# Substitutions in a minibinder against a thioredoxin-like ferredoxin

The target is the thioredoxin-like [2Fe-2S] ferredoxin from Caloramator, possibly a single domain of it.

Target sequence: MISVHICVGSSCHLKGSYQIMKIFQEIIKNKNLEEKIDLKASFCLGNCTKGVSIKVNNEIFGNINPENAKEKFDEYILKKVNNND

Starting minibinder, the first template: GYSEKEIEEHFVGILVDSGVSEKDAKKIFKDFVKELKKSGDFKKAARKAARKLKKHGVSKIDANFALVFLAEAMGVDAISEEDIDNIVDDIMS

Co-folded model of the target and the binder:
């Protein structure tokens, strides 16, 4: 089980955070990863200037937005799922 | 920081995007604030809000996002992310 937390962010990123969460949820559903990935929201991780931050297990990644969310999912999350298989 | 008006606007926005009417979303927020002021217990207020979110058909993940936002905005030291996870799992399963 891989833990993915999406920072709710400050007001400037809140809509982006929600959109990213929905994009991740759709990918998880479409790839049948519901039993491998636990997706939840997180308190602010402190980086408002470069887009949304996420925490994947113990690692924090920034610069995420709705436009790059699918690419970032593949890079930061999907690789870990494949490594744990 | 957020003003209470800003917190209401953002929370209502999340719930409207999750499929709740604007009128109902405002009432859920107002009832949450009323309970929080009455009891001083963020966990108790969050549990009551979660029950209302379930009643309105809000998904587990949308409820988690909305309650984490409220906690971030209003109650940083009063409730943990784990507490919210447990509330959502217990009430909205």
């Amino acid at each position: 089980m891989i833990s993915v937390h999406i920072c709710v962010g400050s007001s400037c990123h809140l809509k982006g955070s929600y959109q990213i969460m929905k994009i991740f949820q759709e990918i998880i559903k479409n790839k049948n990863l519901e039993e491998k990935i636990d997706l939840k929201a997180s308190f602010c991780l402190g980086n408002c200037t470069k887009g949304v931050s996420i925490k994947v297990n113990n690692e924090i990644f920034g610069n995420i937005n709705p436009e790059n969310a699918k690419e970032k999912f593949d890079e930061y999350i999907l690789k870990k799922v494949n490594n744990n298989d | 920081g957020y003003s209470e008006k800003e917190i209401e606007e953002h929370f209502v926005g999340i719930l409207v995007d999750s499929g709740v009417s604007e009128k109902d979303a405002k009432k859920i927020f107002k009832d949450f604030v009323k309970e929080l002021k009455k009891s001083g217990d963020f966990k108790k207020a969050a549990r009551k809000a979660a029950r209302k979110l379930k009643k309105h058909g809000v998904s587990k993940i949308d409820a988690n996002f909305a309650l984490v936002f409220l906690a971030e905005a209003m109650g940083v030291d009063a409730i943990s992310e784990e507490d919210i996870d447990n509330i959502v799992d217990d009430i909205m399963s």

All structures and effects described here come from computational prediction, and none is measured.

## The surfaces around target Tyr18 and Phe43

The first mutant changes binder Asp17 and Glu72 to Phe. Asp17 rests on target Tyr18, while Glu72 lies against target Val8 and Phe43 and hydrogen-bonds to the Cys44 backbone. The pair is predicted to diminish binding. Both rings find contacts, but Phe72 cannot make the hydrogen bond, one possible cost. The template stays.

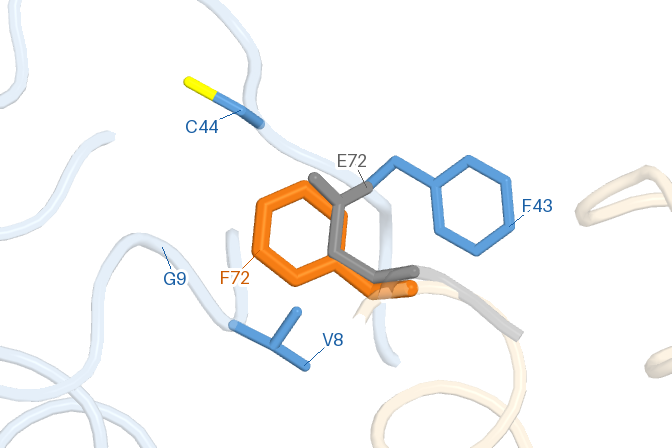
Binder Glu72 to Phe near target Val8, Phe43 and Cys44, with the old side chain gray, the new one orange and target residues blue. The close-ups each come from a single predicted structure, whose polar contacts are dashed; the text goes by what most predictions agree on, which may be fewer bonds.

Next come binder Phe69 to Asn and Glu81 to His. Phe69 touches target Leu14, and Glu81 hydrogen-bonds to target Ser42 and the Phe43 backbone. This mutant ranks worse and is dropped. His81 stays in contact without those bonds. Asn69 reaches target Val8 and Leu14, but an amide is probably poor cover for these nonpolar side chains.

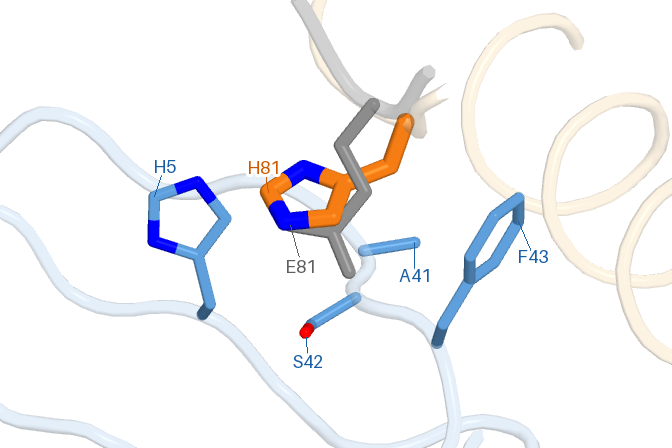
Binder Glu81 to His beside target Ser42 and Phe43.

Binder Ile14 to Val is paired with Phe65 to Asn. Ile14 sits on target Leu14 and Tyr18, and Phe65, on helix 4, nestles among target Val8, Leu14, Ser17, Tyr18, Met21 and Ala41. The combination is computed to be unfavorable. Val14 keeps only Tyr18, and Asn65 only Tyr18 and Met21, so the smaller side chains likely leave this largely hydrophobic pocket underfilled.

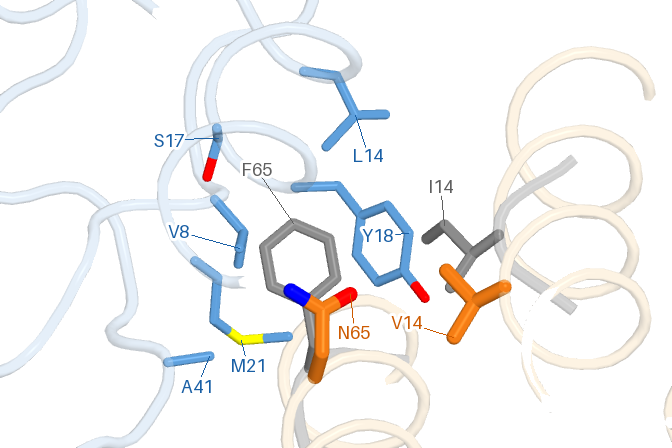
Binder Phe65 to Asn and Ile14 to Val, with target Val8, Leu14, Tyr18 and Met21.

Binder Asp17 to Val and Glu81 to Met replace the acids facing target Tyr18 and Ser42, respectively. The mutant scores below the template. Both new residues keep their neighbors, but Met81 makes no hydrogen bonds. Nonpolar contact alone may be a poor trade at one or both sites.

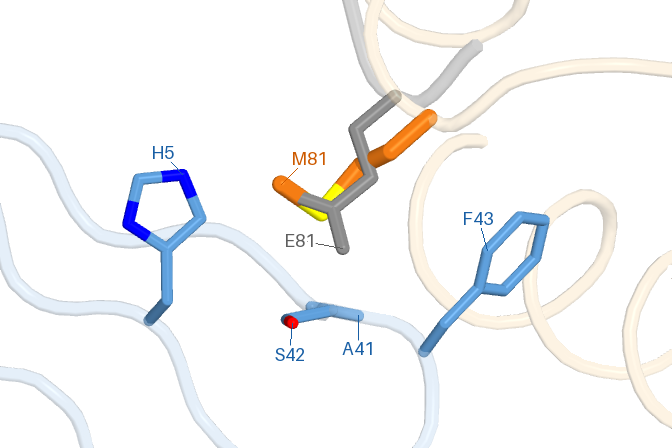
Binder Glu81 to Met near target Ser42 and Phe43.

Binder Phe65 to Ala and Glu81 to Lys alter the pocket-filling ring and the acid bonded to target Ser42. Together they are predicted to be strongly deleterious. No reliable bound arrangement emerges, so new contacts cannot be read. Emptying the pocket is a plausible cause, though the charge reversal may contribute.

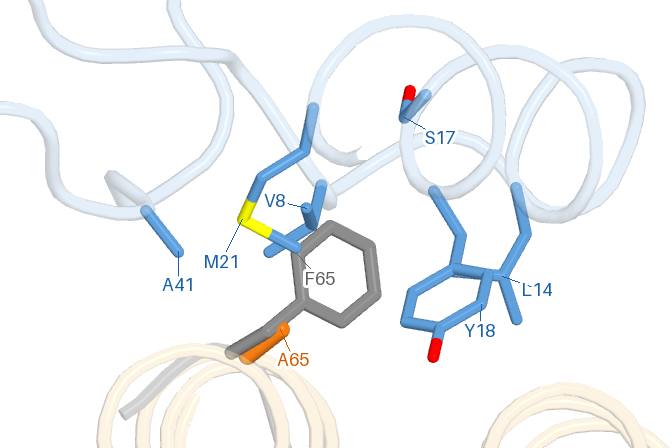
Binder Phe65 to Ala, with target Val8, Leu14, Tyr18 and Met21.

## The target strand at Ala41 and loop at Ser11

This mutant combines binder Tyr2 to Phe, Asn64 to Ser and Val68 to Met. Tyr2 hydrogen-bonds to the target backbone at Ser11, Asn64 does so at Ala41, and Val68 touches target Val8, Ala41, Ser42 and Phe43. It ranks worse, leaving the starting design as the template. Both hydrogen bonds disappear, and Met68 retains only Ala41 and Phe43. Serine is probably too short to reach the strand's backbone well.

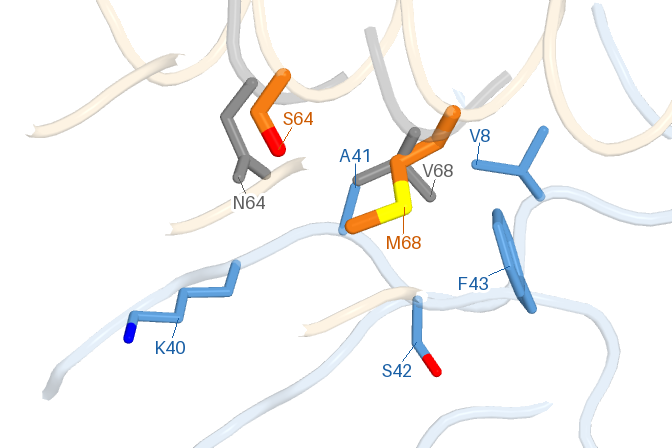
Binder Val68 to Met and Asn64 to Ser along target Lys40 to Phe43.

Binder His10 to Asn comes with Asp89 to Glu. His10 contacts target Leu14, whereas Asp89 has no consistent partner. The pair is predicted to boost binding and enters the template. Asn10 still touches Leu14, Glu89 remains off the interface, and binder Tyr2 gains a hydrogen bond to the target Gly9 backbone. A subtle repositioning may help, but neither substitution can be credited alone.

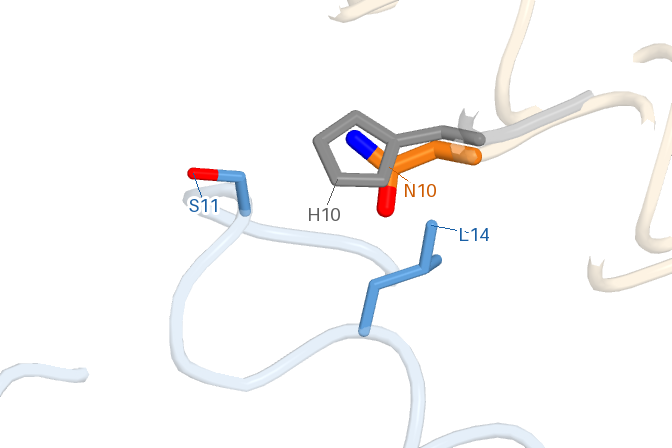
Binder His10 to Asn near target Ser11 and Leu14.

The next substitutions are binder Tyr2 to Met, Gly13 to Tyr and Ile79 to Val. Tyr2 bonds to the target backbone at Gly9 and Ser11, Gly13 makes no lasting contact, and Ile79 grazes target Phe43. The set is predicted to be neutral and is not kept. Met2 lies on target Ser10 and Ser11 without hydrogen bonds, while Tyr13 reaches target Lys15 and binder Asp17 and Ser18 bond to target Tyr18. Gains and losses may cancel.

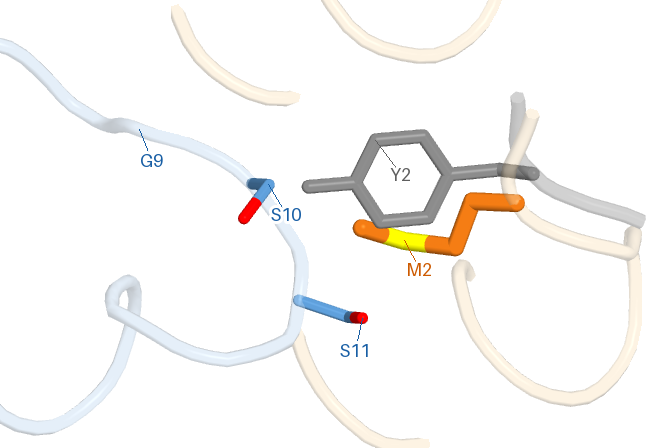
Binder Tyr2 to Met beside target Gly9, Ser10 and Ser11.

## Around target Phe43 and Cys44

Binder Asp17 to Ala, Glu72 to Gln and Ile84 to Phe change residues touching target Tyr18, the Val8 and Cys44 region, and Phe43, respectively. The mutant scores below the template. Gln72 preserves the Cys44 backbone bond but leaves Val8, Phe84 loses Phe43, and binder Glu81 no longer bonds to target Ser42. The cost may be spread across these losses.

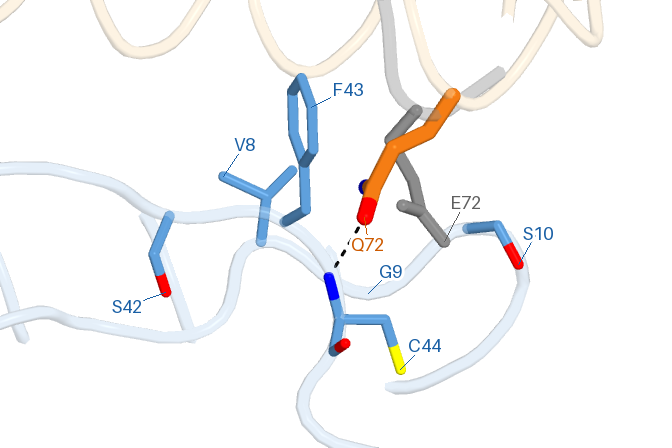
Binder Glu72 to Gln among target Val8, Phe43 and Cys44.

Binder Val68 to Ile, Ala71 to Phe and Glu81 to Gln all affect residues lying against target Phe43. They are computed to be unfavorable. All keep that contact, Ile68 also touches target Val8, and Gln81 bonds to the target Ala41 and Phe43 backbone in place of Ser42 and Phe43. The contacts offer no clear explanation, though the added bulk could crowd Phe43.

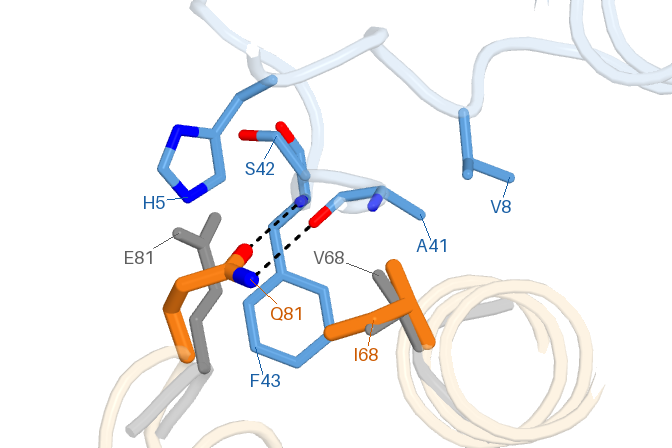
Binder Val68 to Ile and Glu81 to Gln, with target Val8, Ala41, Ser42 and Phe43.

Binder Glu72 to Arg and Asp85 to Thr replace the acids that bond to the target Cys44 backbone and form a salt bridge with target Lys40. Binding is predicted to diminish, so the template holds. Arg72 bonds to the target Val8 backbone instead, and Thr85 touches Lys40 with no charge to pair with it. This face may prefer acidic partners.

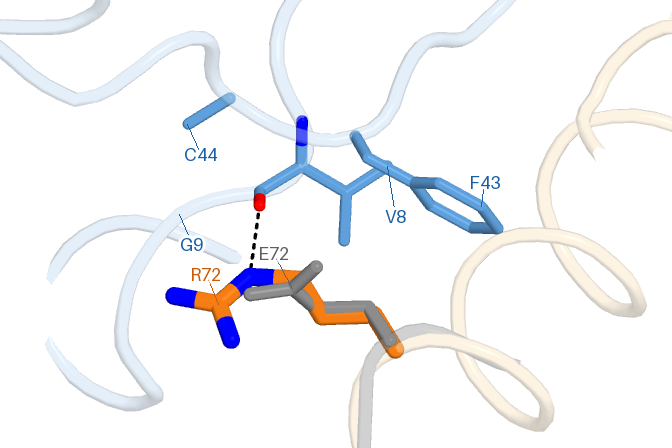
Binder Glu72 to Arg near target Val8, Phe43 and Cys44.

## The target helix and the binder's periphery

Binder Tyr2 to Met and Gly13 to Tyr return, now with Ile61 to Leu. Tyr2 holds the target loop at Gly9 and Ser11, Gly13 has no partner, and Ile61 contacts target Met21, Gln25 and Leu39. This mutant ranks better and becomes the template. Met2 touches Ser11, Tyr13 covers target Lys15 and Tyr18, and binder Asp17 bonds to Tyr18. Leu61 keeps the same neighbors. Comparison with the earlier neutral set suggests that leucine fits better here, or that retaining Ile79 matters.

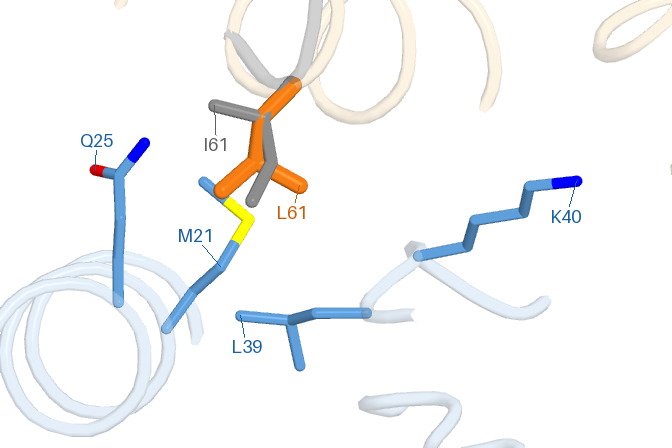
Binder Ile61 to Leu against target Met21, Gln25 and Leu39.

Next are binder Ile14 to Phe, Ser18 to Asp and Ile79 to Leu. Ile14 rests on target Leu14 and Tyr18, while Ser18 and Ile79 only brush target Tyr18 and Phe43, respectively. The set is predicted to be deleterious. Phe14 keeps its partners, but Asp18 makes no stable contact and binder Asp62 loses its packing and hydrogen bond with Tyr18. The larger ring or new charge may disturb the fit around that tyrosine.

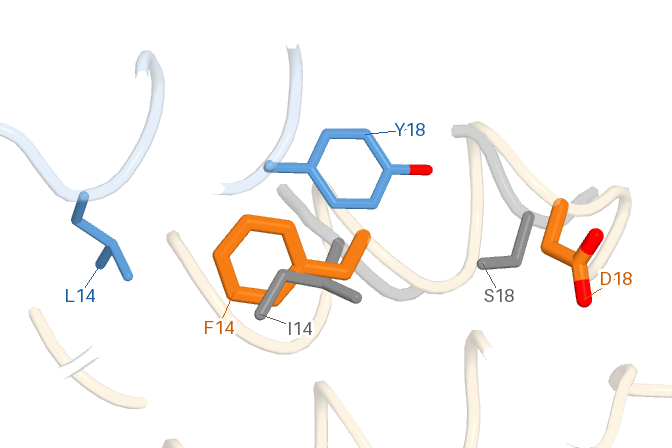
Binder Ile14 to Phe and Ser18 to Asp near target Leu14 and Tyr18.

Binder Leu36 to Tyr and Lys44 to Arg change helices 2 and 3, at sites with no regular target contact. The mutant scores level with the template and is not adopted. The new side chains also stay clear of the target, which likely explains the indifference.

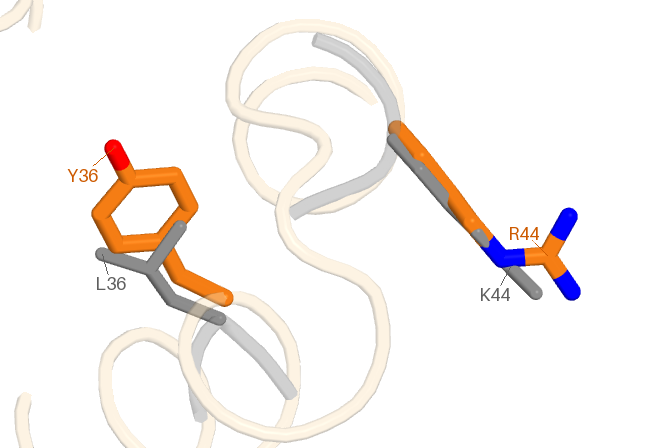
Binder Leu36 to Tyr and Lys44 to Arg, with no target residue close enough to draw.

## Both flanks of the interface

This mutant carries binder Phe69 to Val, Ser80 to Leu and Asp85 to Glu. Phe69 touches target Leu14, Ser80 skims target Phe43, and Asp85 pairs with target Lys40. It is computed to be unfavorable. Glu85 keeps the salt bridge and adds a bond to target His5, and Val69 touches target Val8 and Leu14. However, binder Glu72 loses its Cys44 bond and Ile84 leaves Phe43, suggesting a poorer fit along that target loop.

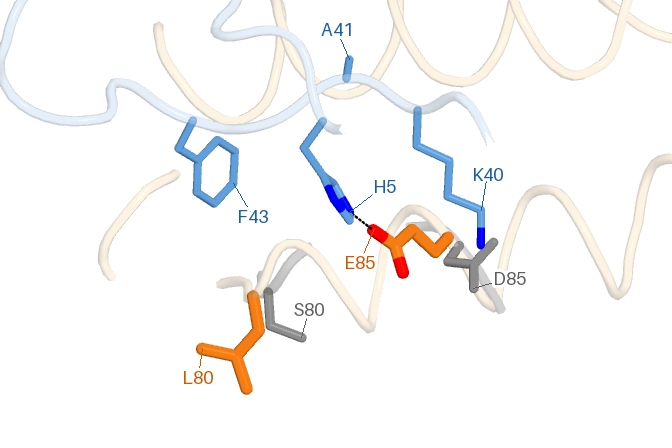
Binder Asp85 to Glu and Ser80 to Leu, with target His5, Lys40 and Phe43.

Binder Tyr13 to Gly and Leu61 to Gln remove the ring over target Lys15 and Tyr18 and the leucine against target Met21, Gln25 and Leu39. The mutant ranks worse. Gly13 loses contact, and Gln61 bonds to Gln25 but abandons Met21 and Leu39. That bond probably cannot repay the lost hydrophobic packing.

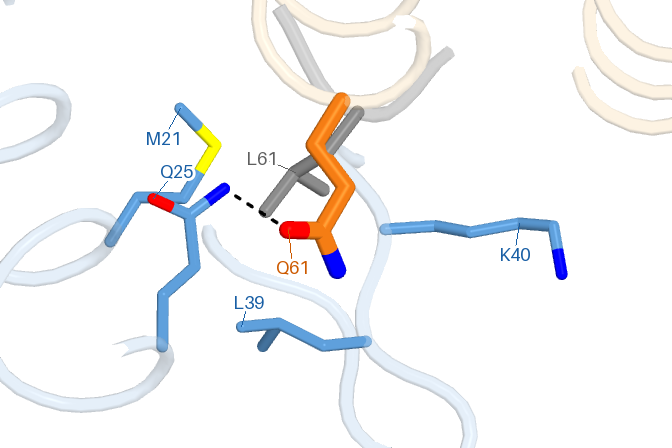
Binder Leu61 to Gln near target Met21, Gln25 and Leu39.

Binder Asp17 to Ser and Glu81 to Tyr replace hydrogen-bond partners of target Tyr18 and of Ser42 and Phe43. The pair is predicted to be neutral, and the template stays. Those bonds vanish, but Ser17 still touches Tyr18, and Tyr81 spreads across target His5, Ser42 and Phe43. Broader packing may compensate, so the Glu81 bonds appear replaceable.

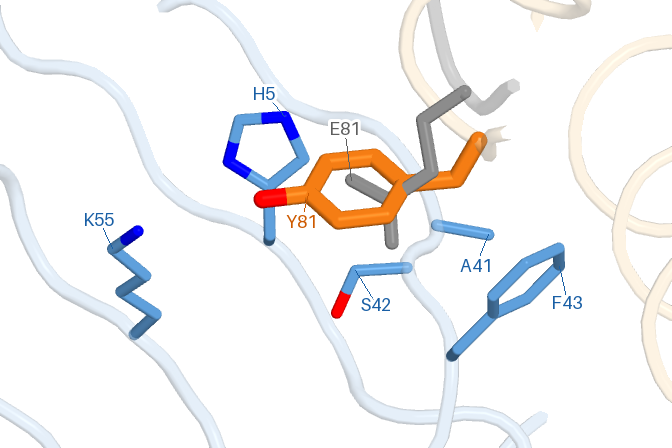
Binder Glu81 to Tyr beside target His5, Ser42 and Phe43.

Binder Asn10 to Thr, Tyr13 to Asp and Leu61 to Gln alter contacts with target Leu14, with Lys15 and Tyr18, and with the Met21 patch. The mutant scores far below the template. Thr10 keeps Leu14, Asp13 loses the target, and Gln61 again holds only target Gln25. Binder Asp62 and Glu72 also lose their bonds to target Tyr18 and Cys44. Since Gln61 was less costly alongside Gly13, Asp13 or Thr10 probably adds to the penalty.

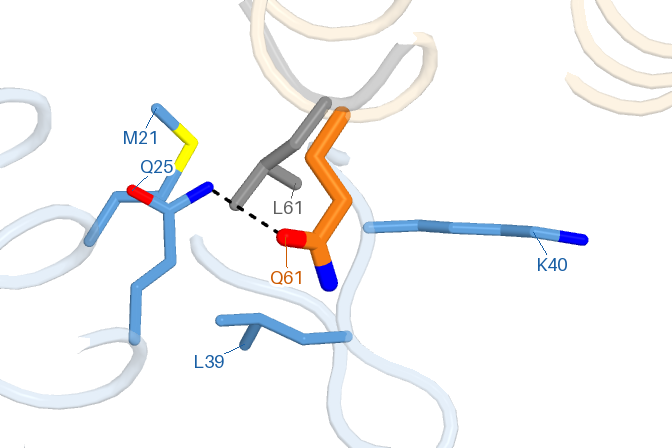
Binder Leu61 to Gln, with target Met21, Gln25, Leu39 and Lys40.

Binder Asp17 to Asn is combined with Asn86 to Asp. Asp17 touches and hydrogen-bonds to target Tyr18, while Asn86 has no persistent contact. The pair is predicted to be beneficial and is kept. Asn17 rests on Tyr18 and bonds to it through its own backbone, and Asp86 stays off the interface. An uncharged amide may sit more comfortably against the ring, although the substitutions are not tested separately.

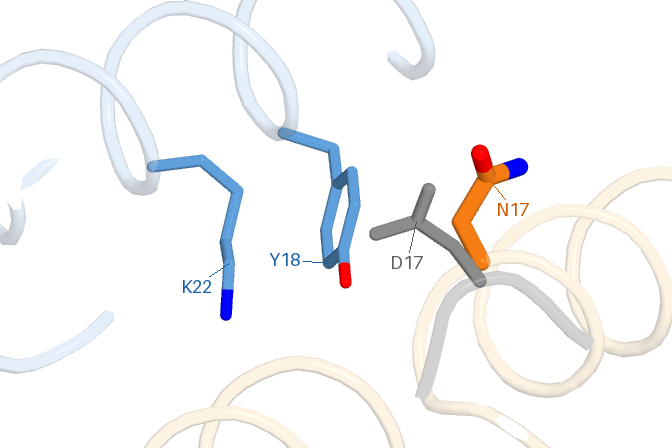
Binder Asp17 to Asn near target Tyr18 and Lys22.

## What this target wants from a binder

The best design carries Met2, Asn10, Tyr13, Asn17, Leu61, Asp86 and Glu89. It ranks far better than the start, and its modelled interface is confident.

Final sequence: GMSEKEIEENFVYILVNSGVSEKDAKKIFKDFVKELKKSGDFKKAARKAARKLKKHGVSKLDANFALVFLAEAMGVDAISEEDIDDIVEDIMS

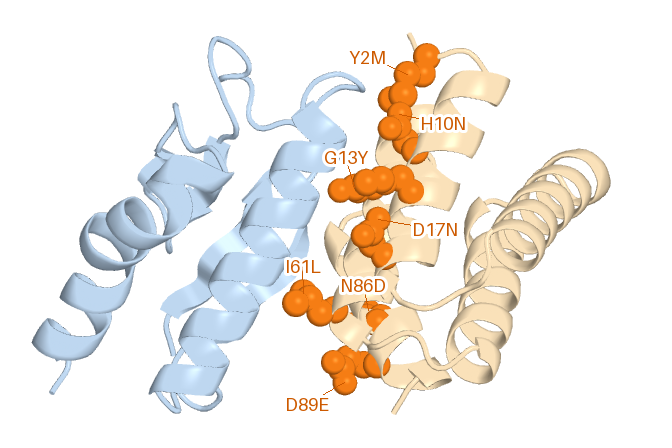
The final complex, with the target pale blue, the binder pale orange and side chains that differ from the start as orange spheres.

Most substitutions are tested in groups, so preferences at single positions are inferences. The predictions favor a hydrophobic center: binder Phe65 in the pocket lined by target Val8, Leu14, Tyr18 and Met21, flanked by Ile14 and Phe69, with Leu61 on target Met21 and Leu39. Around target Phe43, they favor compact nonpolar residues, namely binder Val68, Ala71 and Ile84.

At target Tyr18, they favor a ring at binder position 13, a small polar residue at 17, best as Asn, and a hydrogen bond from Asp62, which also pairs with target Lys22. Along the target strand and following loop, they favor binder Asn64 and Glu72 bonding to the backbone, Asp85 facing target Lys40, and Glu81 at target Ser42, where Tyr may also serve.

The predictions argue against shrinking binder Phe65, making position 61 or 69 polar, stripping the ring from 13, placing a nonpolar residue at 17, or adding bulk around target Phe43 at 68, 71 or 84. A new hydrogen bond is no guarantee of better predicted binding, especially when it comes at the expense of hydrophobic packing.